The target was a lipoyl-binding domain-containing protein from Eubacteriales.

Target sequence: MVKIFKLPKMGSTMKEGTVGKYLVAVGDKVSEGDFLYEVETDKITNQVESDMKGYVRKLLVEEGTLVACQTPVLILSEDENEDIATYL

Starting antibody Fv, numbered sequentially along each chain: VH: QVQLVQSGAEVKKPGSSVKVSCKASGGTFSDYVYSWVRQAPGQGLEYLGYIRADNDQPNYNEKFKGRVTITADKSTSTAYMELSSLRSEDTAVYYCARNDRIGNSGDGAMGVWGQGTMVTVSS VL: DVVMTQSPLSLPVTLGQPASISCRSSQSLVSHNGYIYLNWFQQRPGQSPRRLIYKASNRASGVPDRFSGSGSGTDFTLKISRVEAEDVGVYYCMQNYFLPPTFGQGTKLEIK

This is the structural model for those sequences.
Amino acid sequence: MVKIFKLPKMGSTMKEGTVGKYLVAVGDKVSEGDFLYEVETDKITNQVESDMKGYVRKLLVEEGTLVACQTPVLILSEDENEDIATYL
Amino acid sequence: QVQLVQSGAEVKKPGSSVKVSCKASGGTFSDYVYSWVRQAPGQGLEYLGYIRADNDQPNYNEKFKGRVTITADKSTSTAYMELSSLRSEDTAVYYCARNDRIGNSGDGAMGVWGQGTMVTVSS
Amino acid sequence: DVVMTQSPLSLPVTLGQPASISCRSSQSLVSHNGYIYLNWFQQRPGQSPRRLIYKASNRASGVPDRFSGSGSGTDFTLKISRVEAEDVGVYYCMQNYFLPPTFGQGTKLEIK
């Protein structure tokens, strides 16, 4: 199973946010609840967690980039060798 | 089995710096996040920052940015916290803590703690 | 910073009786996926903190089942079903959803 993690809407009026530091690297194994990356807004910095276990396959947004909510940020897969080409 | 052993107590003068070490044993050093927390006498706990040991990227509490430096040395399995421009209100026990499972600081955060290092700042 | 407020700050308890500690956060600690990033720590006199509870209700390894956590959103509770002498110490809640992680003021549990 492959999942694309997107910039989440963290408040009812939030339209965009800055992808901060990644807390994982490509190839890392993660569990449910592990933090993947930071989201920075004018007021605070949140952390975005994984809702699945798996392997970090690709980081799609450069650190420090302001993007809209629902912009793809990161790809996980359950199998570390899964073909992800169709998701790029 | 996992232990975090910190350096000994220090007495410092205002305006100087202190560097506290945190030597980890058990597990692979670079698999974990090392956090620093302090406790002034009779007070609660205050977060300073962390470092992810595999990429040497620190994150600091903004309150301490500019005065705190957190580093990791993979070759000695040791994390360090250095606090500069010391003031009397920096007198505290300084703790290192690590997540207790492989991964980041999600649901494993601060599961393993060092013994603490007393830093006294007095003129 | 997210403010964590504990109640009571001092908690004298008779041995064998239950104890309850409240923690409130200034913002919801529930992620968009429904995870709750609230932790409880125990600090016995002269010792380092020890994690008791993570994700609001999960006991850490080696923590006796007389300790339980509950709550969601902004309101959280730590309960000790029957207080033992070894439970004396200061209890802290901590959130680690927002940066920086922040702690409550602490609740000092004493045997009366």

All structures and changes in binding described here came from computation, not experiment.

## Heavy-chain P58S, light-chain F98R

Heavy-chain Pro58, in CDR-H2, hydrogen-bonded through its backbone to target Lys21, while light-chain Phe98, in CDR-L3, lay against target Ile44 and Asn46. The double mutant was predicted to bind worse than the starting design, which remained the baseline. It could not be placed reliably on the target. Arginine may have been a poor partner for the nonpolar Ile44, though neither mutation was tested alone.

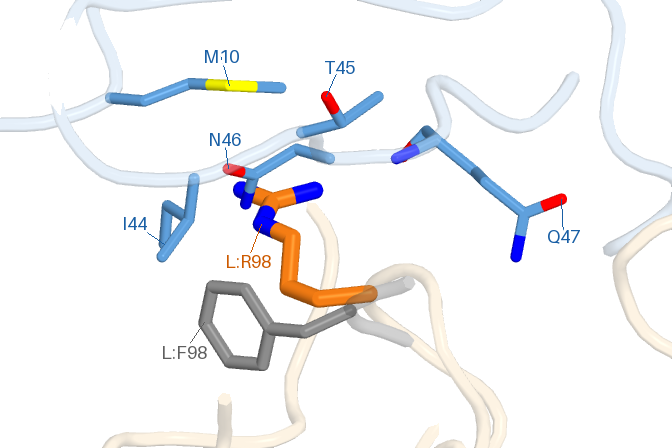
Light-chain F98R on the baseline pose, with the old side chain gray, the new one orange and target residues, including Ile44 and Asn46, blue. In every panel, a dashed line is a polar contact in that particular model; the text goes by what most predictions agree on, which may be fewer bonds.

## Light-chain S31M and L99Y

Ser31, in CDR-L1, hydrogen-bonded to target Glu49. Leu99, in CDR-L3, rested on the target's strand residues Glu38, Thr45 and Gln47 and paired backbones with Thr45. Enlarging both gave a predicted loss and an uncertain binding mode. A missing hydroxyl at 31 or crowding at 99 could have been responsible.

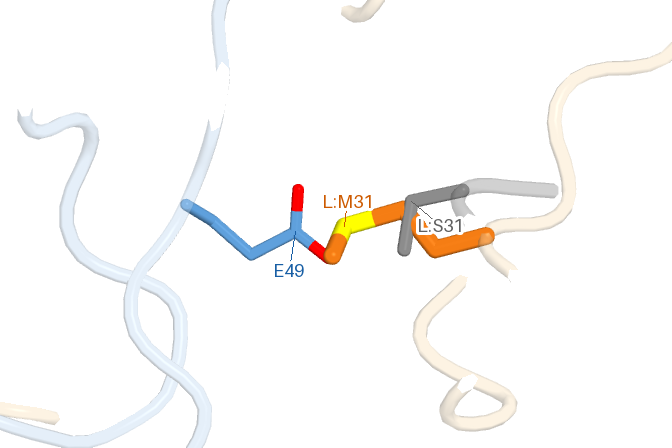
Light-chain S31M, overlaid on the baseline pose, beside target Glu49.

## Light-chain Y37E

The ring of Tyr37, in CDR-L1, lay against target Phe35 and Glu49. With glutamate there, the antibody was predicted to bind worse. No dependable complex emerged, but the mutation probably both removed aromatic packing and brought a negative charge close to Glu49.

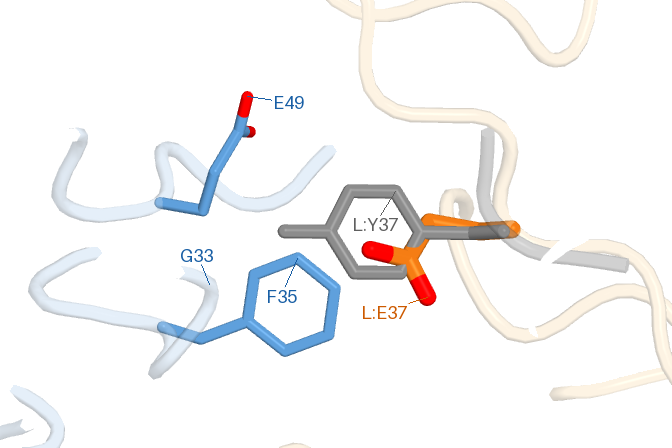
Light-chain Y37E with target Gly33, Phe35 and Glu49.

## Light-chain L99H

This mutant changed only the leucine that covered target Glu38, Thr45 and Gln47. The result was a predicted loss, with the new contacts unresolved. Histidine's rigid, polar ring may have fitted badly where the two backbones met.

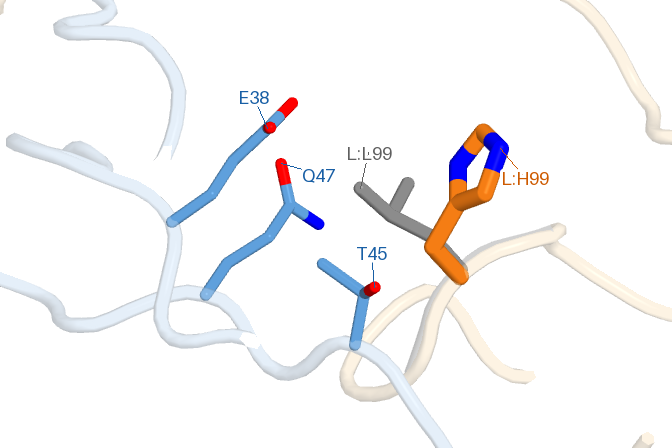
Light-chain L99H on the baseline pose, with target Glu38, Thr45 and Gln47.

## Heavy-chain D107N, light-chain Y35K and F98L

Heavy-chain Asp107, in CDR-H3, grazed target Glu32 and Gly33. Light-chain Tyr35, in CDR-L1, leaned on target Glu32, Glu49 and Asp51, and light-chain Phe98 on target Ile44 and Asn46. The triple mutant was predicted to bind worse and had no well-defined pose. Its charge changes seemed suited to this acidic surface, so the removal of two aromatic rings may have outweighed them.

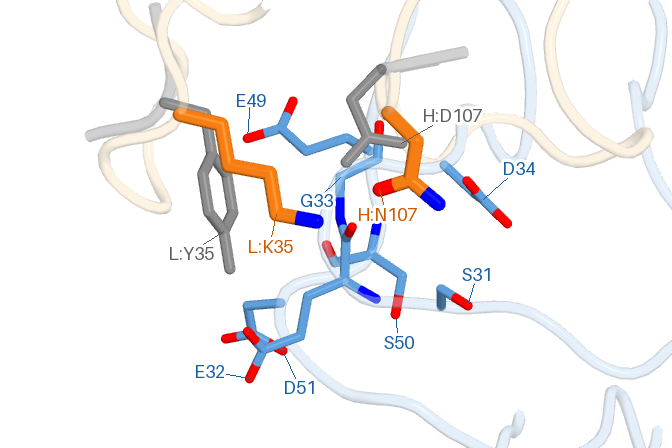
Light-chain Y35K and heavy-chain D107N on the baseline pose, near target Glu32, Gly33, Glu49 and Asp51.

## Heavy-chain R52Y

Arg52, in CDR-H2, formed a salt bridge with target Asp28, lay along target Leu23 and hydrogen-bonded to that leucine's backbone. Tyrosine brought a predicted loss and left the geometry uncertain. A ring might still have covered Leu23, but could hardly replace a guanidinium group that supplied both charge and hydrogen-bond donors.

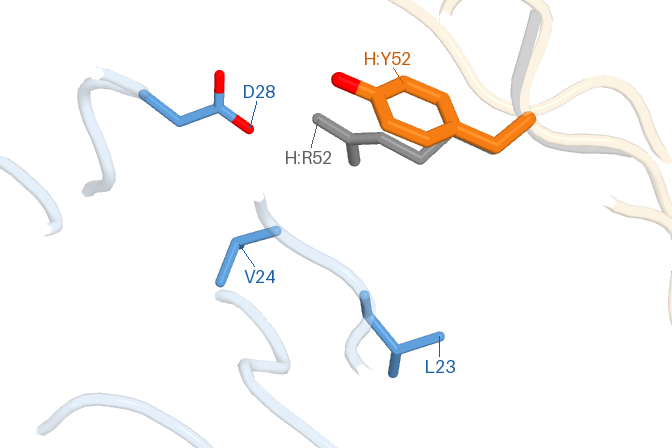
Heavy-chain R52Y on the baseline pose, with target Leu23, Val24 and Asp28.

## Heavy-chain Y50V and I102K, light-chain N33L

Heavy-chain Tyr50 made glancing contact with target Leu23 and Glu38, as did heavy-chain Ile102 with target Asp34. Light-chain Asn33 sat against target Glu49 and hydrogen-bonded to it. Together the mutations gave a predicted loss. Without a trustworthy structure, the cause could not be assigned to any one of them.

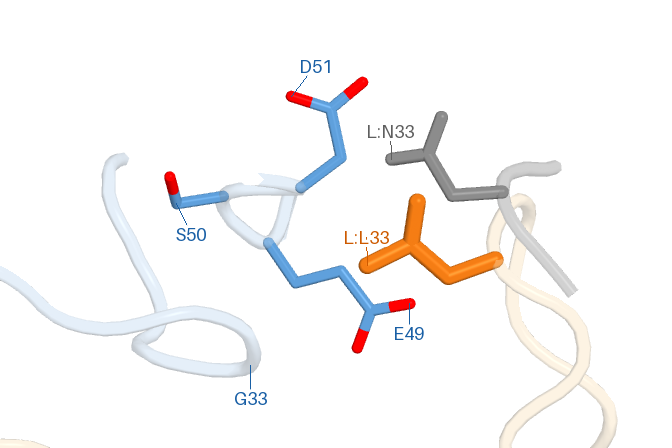
Light-chain N33L with target Gly33, Glu49, Ser50 and Asp51.

## Heavy-chain Y50I, light-chain L99Q

Isoleucine replaced the CDR-H2 tyrosine that brushed target Leu23 and Glu38, and glutamine replaced the leucine over target Glu38, Thr45 and Gln47. This pair was predicted to bind worse, with no convincing placement. Flexible glutamine may have settled poorly on the strands, or the tyrosine may have supported neighboring antibody loops.

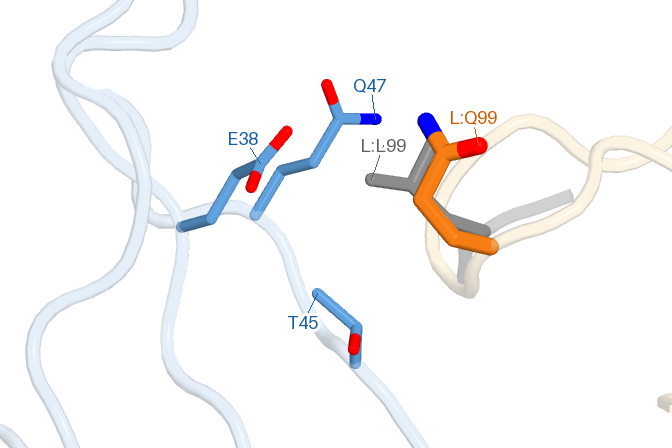
Light-chain L99Q on the baseline pose, facing target Glu38, Thr45 and Gln47.

## Light-chain Y35N and Y97L

Tyr35 lay among the target's acidic Glu32, Glu49 and Asp51, while Tyr97, in CDR-L3, paired backbones with target Gln47. Replacing both produced a large predicted gain, and this mutant became the baseline.

Asn35 now hydrogen-bonded to Glu49, and Leu97 kept the pairing while its backbone made a further bond to Gln47. Light-chain Asn33 reached the backbone of Glu49. Heavy-chain Asn104 switched to a backbone-to-backbone bond with target Phe35 and ceased resting on target Asp34, and heavy-chain Pro58 lost its bond to target Lys21. A compact donor plausibly suited the acidic patch better than a bulky ring, although either mutation could have driven the gain.

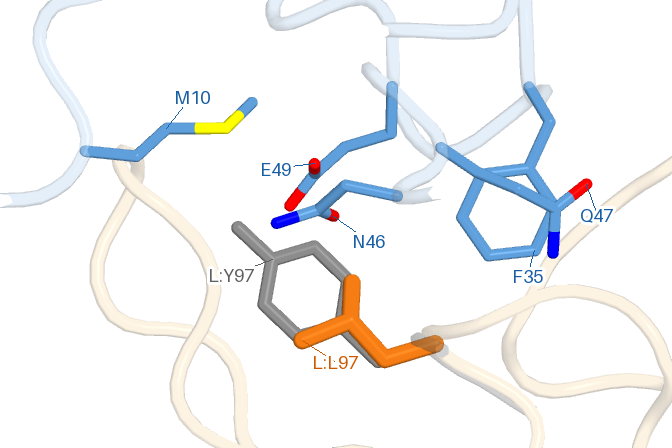
Light-chain Y97L with target residues including Phe35, Asn46 and Gln47.

## Light-chain S31M

Ser31 still hydrogen-bonded to target Glu49 in the new baseline. Methionine, introduced alone this time, was predicted to make binding far worse, and no reliable pose was found. The site apparently needed a small donor to the carboxylate, whereas methionine was longer and had no hydroxyl.

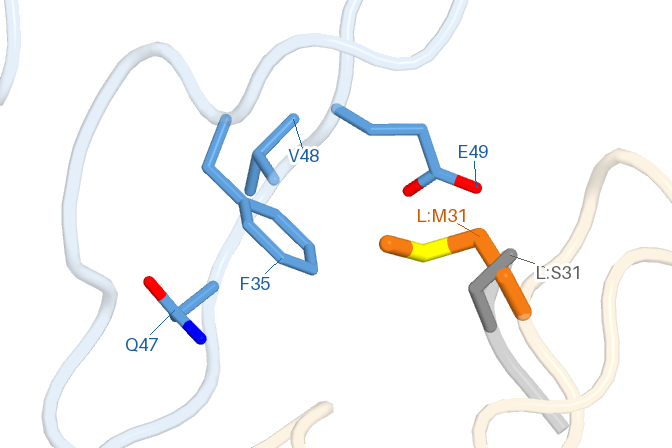
Light-chain S31M on the baseline pose, with target Phe35, Gln47, Val48 and Glu49.

## Heavy-chain N55D and S105Y

Asn55, in CDR-H2, hydrogen-bonded to target Asp28, and the backbone of Ser105, in CDR-H3, to target Asp34. The mutant suffered a large predicted loss. Asp55 made no lasting contact, and Tyr105 only skimmed Asp34. Although some contacts formed elsewhere, heavy-chain Asn104 and Gly106 lost their backbone bonds to target Phe35 and Gly33. Repulsion from Asp28 and a displaced CDR-H3 were both plausible causes.

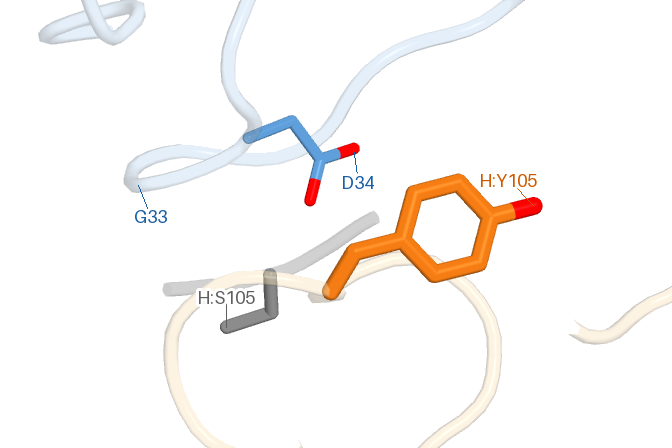
Heavy-chain S105Y beside target Gly33 and Asp34.

## Heavy-chain I102P

Ile102, in CDR-H3, scarcely reached target Asp34. The proline mutant was predicted to bind better and was carried forward. Proline touched Asp34 just as lightly, and heavy-chain Ser105 lost its backbone bond to that residue, so the contacts did not explain the gain. By restricting backbone rotation, proline may have favored the loop's bound shape.

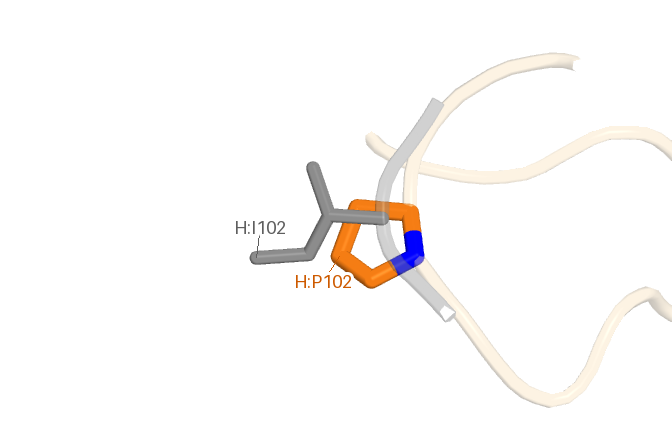
Heavy-chain I102P, with no target residue near enough to be drawn.

## Heavy-chain N55R, light-chain N33A and L99T

In this baseline, heavy-chain Asn55 had no persistent partner. Light-chain Asn33 lay against target Glu49 and bonded to its backbone, while light-chain Leu99 still covered target Glu38, Thr45 and Gln47. A predicted gain followed, and all three mutations entered the baseline.

Arg55 formed a salt bridge with target Asp28. Thr99 retained the packing and backbone pairing with Thr45 and hydrogen-bonded to Glu38, which lost its bond to heavy-chain Asn59. Ala33 hardly touched Glu49. The new charge pair and hydroxyl bond probably outweighed what was given up, but their separate contributions were unknown.

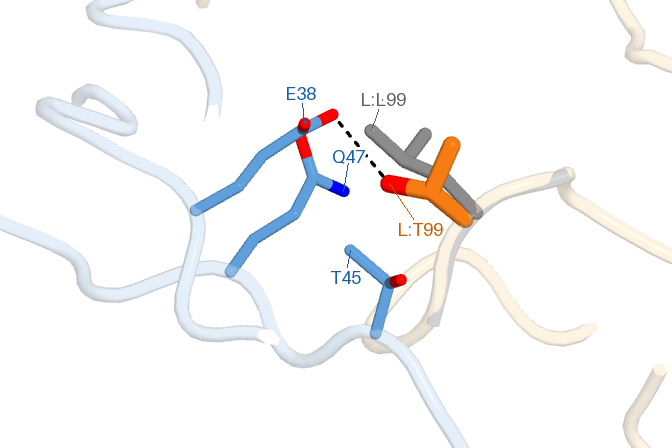
Light-chain L99T with target Glu38, Thr45 and Gln47.

## Heavy-chain R55K, light-chain S31R and N96F

Heavy-chain Arg55 paired with target Asp28, light-chain Ser31 bonded to target Glu49, and the backbone of light-chain Asn96 bonded to target Gln47. Changed at all three sites, the antibody was predicted to bind far worse, and its orientation became uncertain. As with methionine, bulk at 31 was a likely problem, despite arginine's complementary charge. The other mutations may also have contributed.

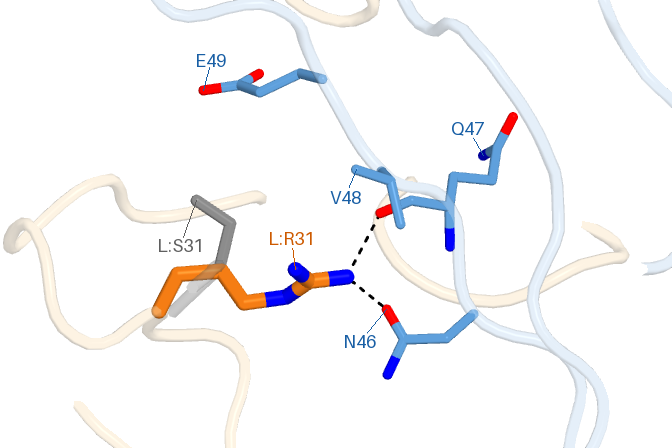
Light-chain S31R with target Asn46, Gln47, Val48 and Glu49.

## Heavy-chain G106D

Gly106, in CDR-H3, shared a backbone hydrogen bond with target Gly33. Aspartate caused a large predicted loss. That bond disappeared, although Asp106 settled against target Phe35 and heavy-chain Asn104 gained a bond to the Phe35 backbone. The close approach probably depended on glycine's small size and flexibility, and an added carboxylate may have been unwelcome beside an acidic loop.

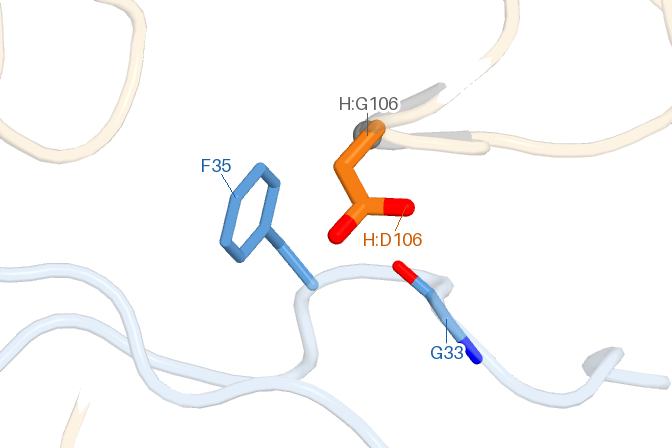
Heavy-chain G106D beside target Gly33 and Phe35.

## Heavy-chain R55T, light-chain H32P

Heavy-chain Arg55 supplied a salt bridge to target Asp28, and light-chain His32, in CDR-L1, rested on target Pro8. The double mutant was predicted to bind far worse. Thr55 found no stable partner, whereas Pro32 contacted target Pro8 and Met10. The missing salt bridge was the simplest explanation, though proline could also have strained CDR-L1.

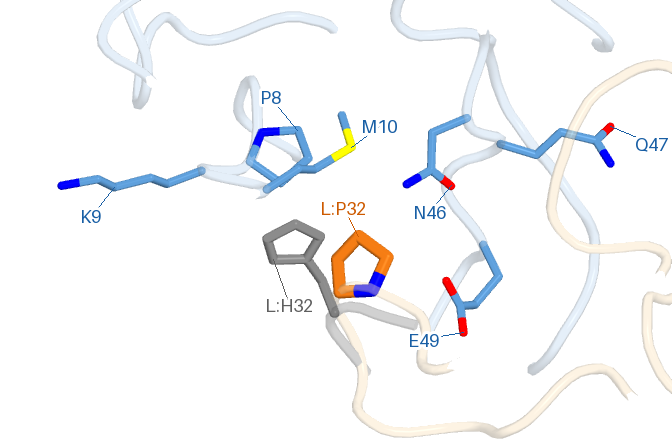
Light-chain H32P with target residues including Pro8, Lys9 and Met10.

## Light-chain Q27L

Gln27, in CDR-L1, lay against target Ile44. Leucine left predicted binding essentially unchanged and was not retained. It touched the same residue, suggesting that greater hydrophobicity added little here.

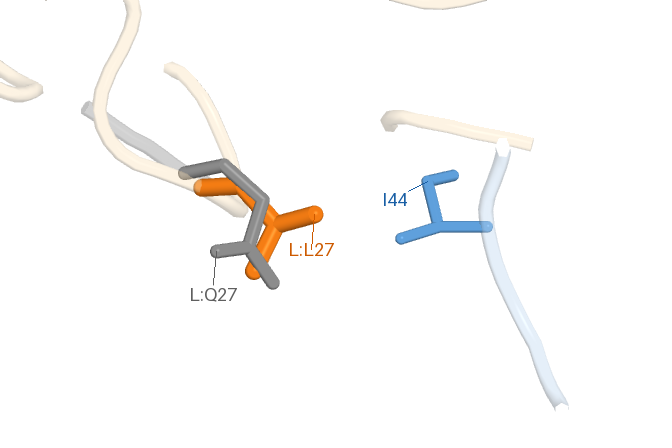
Light-chain Q27L beside target Ile44.

## Light-chain H32I

Isoleucine replaced the histidine resting on target Pro8. This mutant was predicted to bind about as well as the baseline, which was kept. Ile32 reached target Met10 as well as Pro8, but the extra contact perhaps only made up for the lost ring.

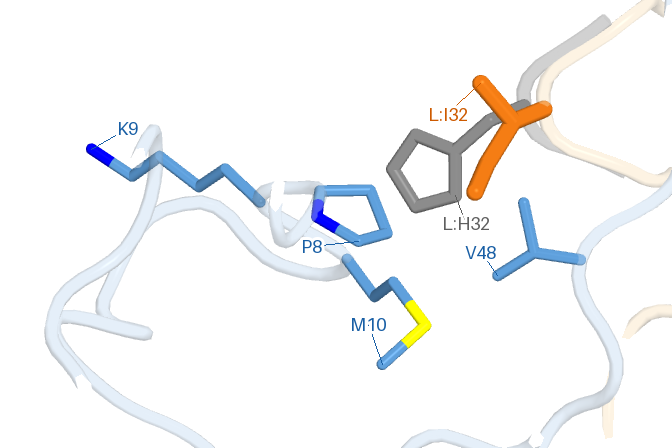
Light-chain H32I with target Pro8, Lys9, Met10 and Val48.

## The best design and the target's preferences

The highest-ranked design carried heavy-chain N55R and I102P with light-chain N33A, Y35N, Y97L and L99T. It was predicted to bind far better than the starting antibody, through a confidently modelled interface.

Final sequence: VH: QVQLVQSGAEVKKPGSSVKVSCKASGGTFSDYVYSWVRQAPGQGLEYLGYIRADRDQPNYNEKFKGRVTITADKSTSTAYMELSSLRSEDTAVYYCARNDRPGNSGDGAMGVWGQGTMVTVSS VL: DVVMTQSPLSLPVTLGQPASISCRSSQSLVSHAGNIYLNWFQQRPGQSPRRLIYKASNRASGVPDRFSGSGSGTDFTLKISRVEAEDVGVYYCMQNLFTPPTFGQGTKLEIK

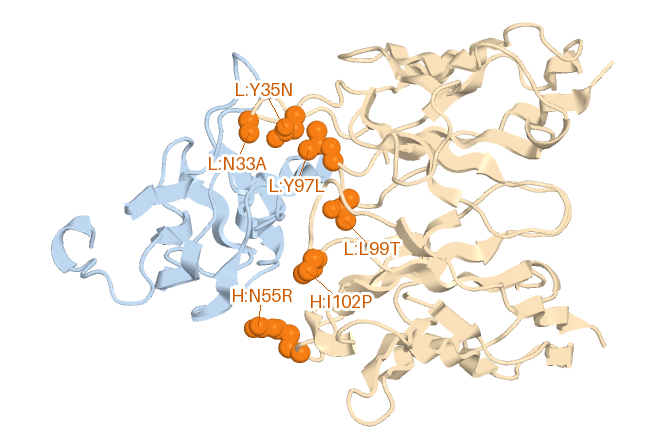
The final complex, with the target pale blue, the antibody pale orange and side chains that differ from the start as orange spheres.

In the heavy chain, the predictions favored arginines at 52 and 55, both paired with target Asp28. In CDR-H3 they favored proline at 102 and glycine at 106, with the backbones of residues 104 and 106 bonded to target Phe35 and Gly33.

In the light chain, they favored small hydrogen-bond donors at 31 and 35 around target Glu49, together with a tyrosine at 37 that also covered target Phe35. CDR-L3 held the target's strand through backbone bonds from residues 96 and 97 to Gln47 and from 99 to Thr45. The best design kept phenylalanine at 98 against target Ile44 and placed a compact threonine at 99, within reach of target Glu38. Several of these preferences rested on combined mutations.

The predictions argued against adding acids near the target's carboxylates, giving up either heavy-chain arginine, placing long side chains at light-chain 31 or rings at light-chain 99, and disturbing the paired backbones. Extra hydrophobicity at light-chain 27 or 32 offered no predicted advantage.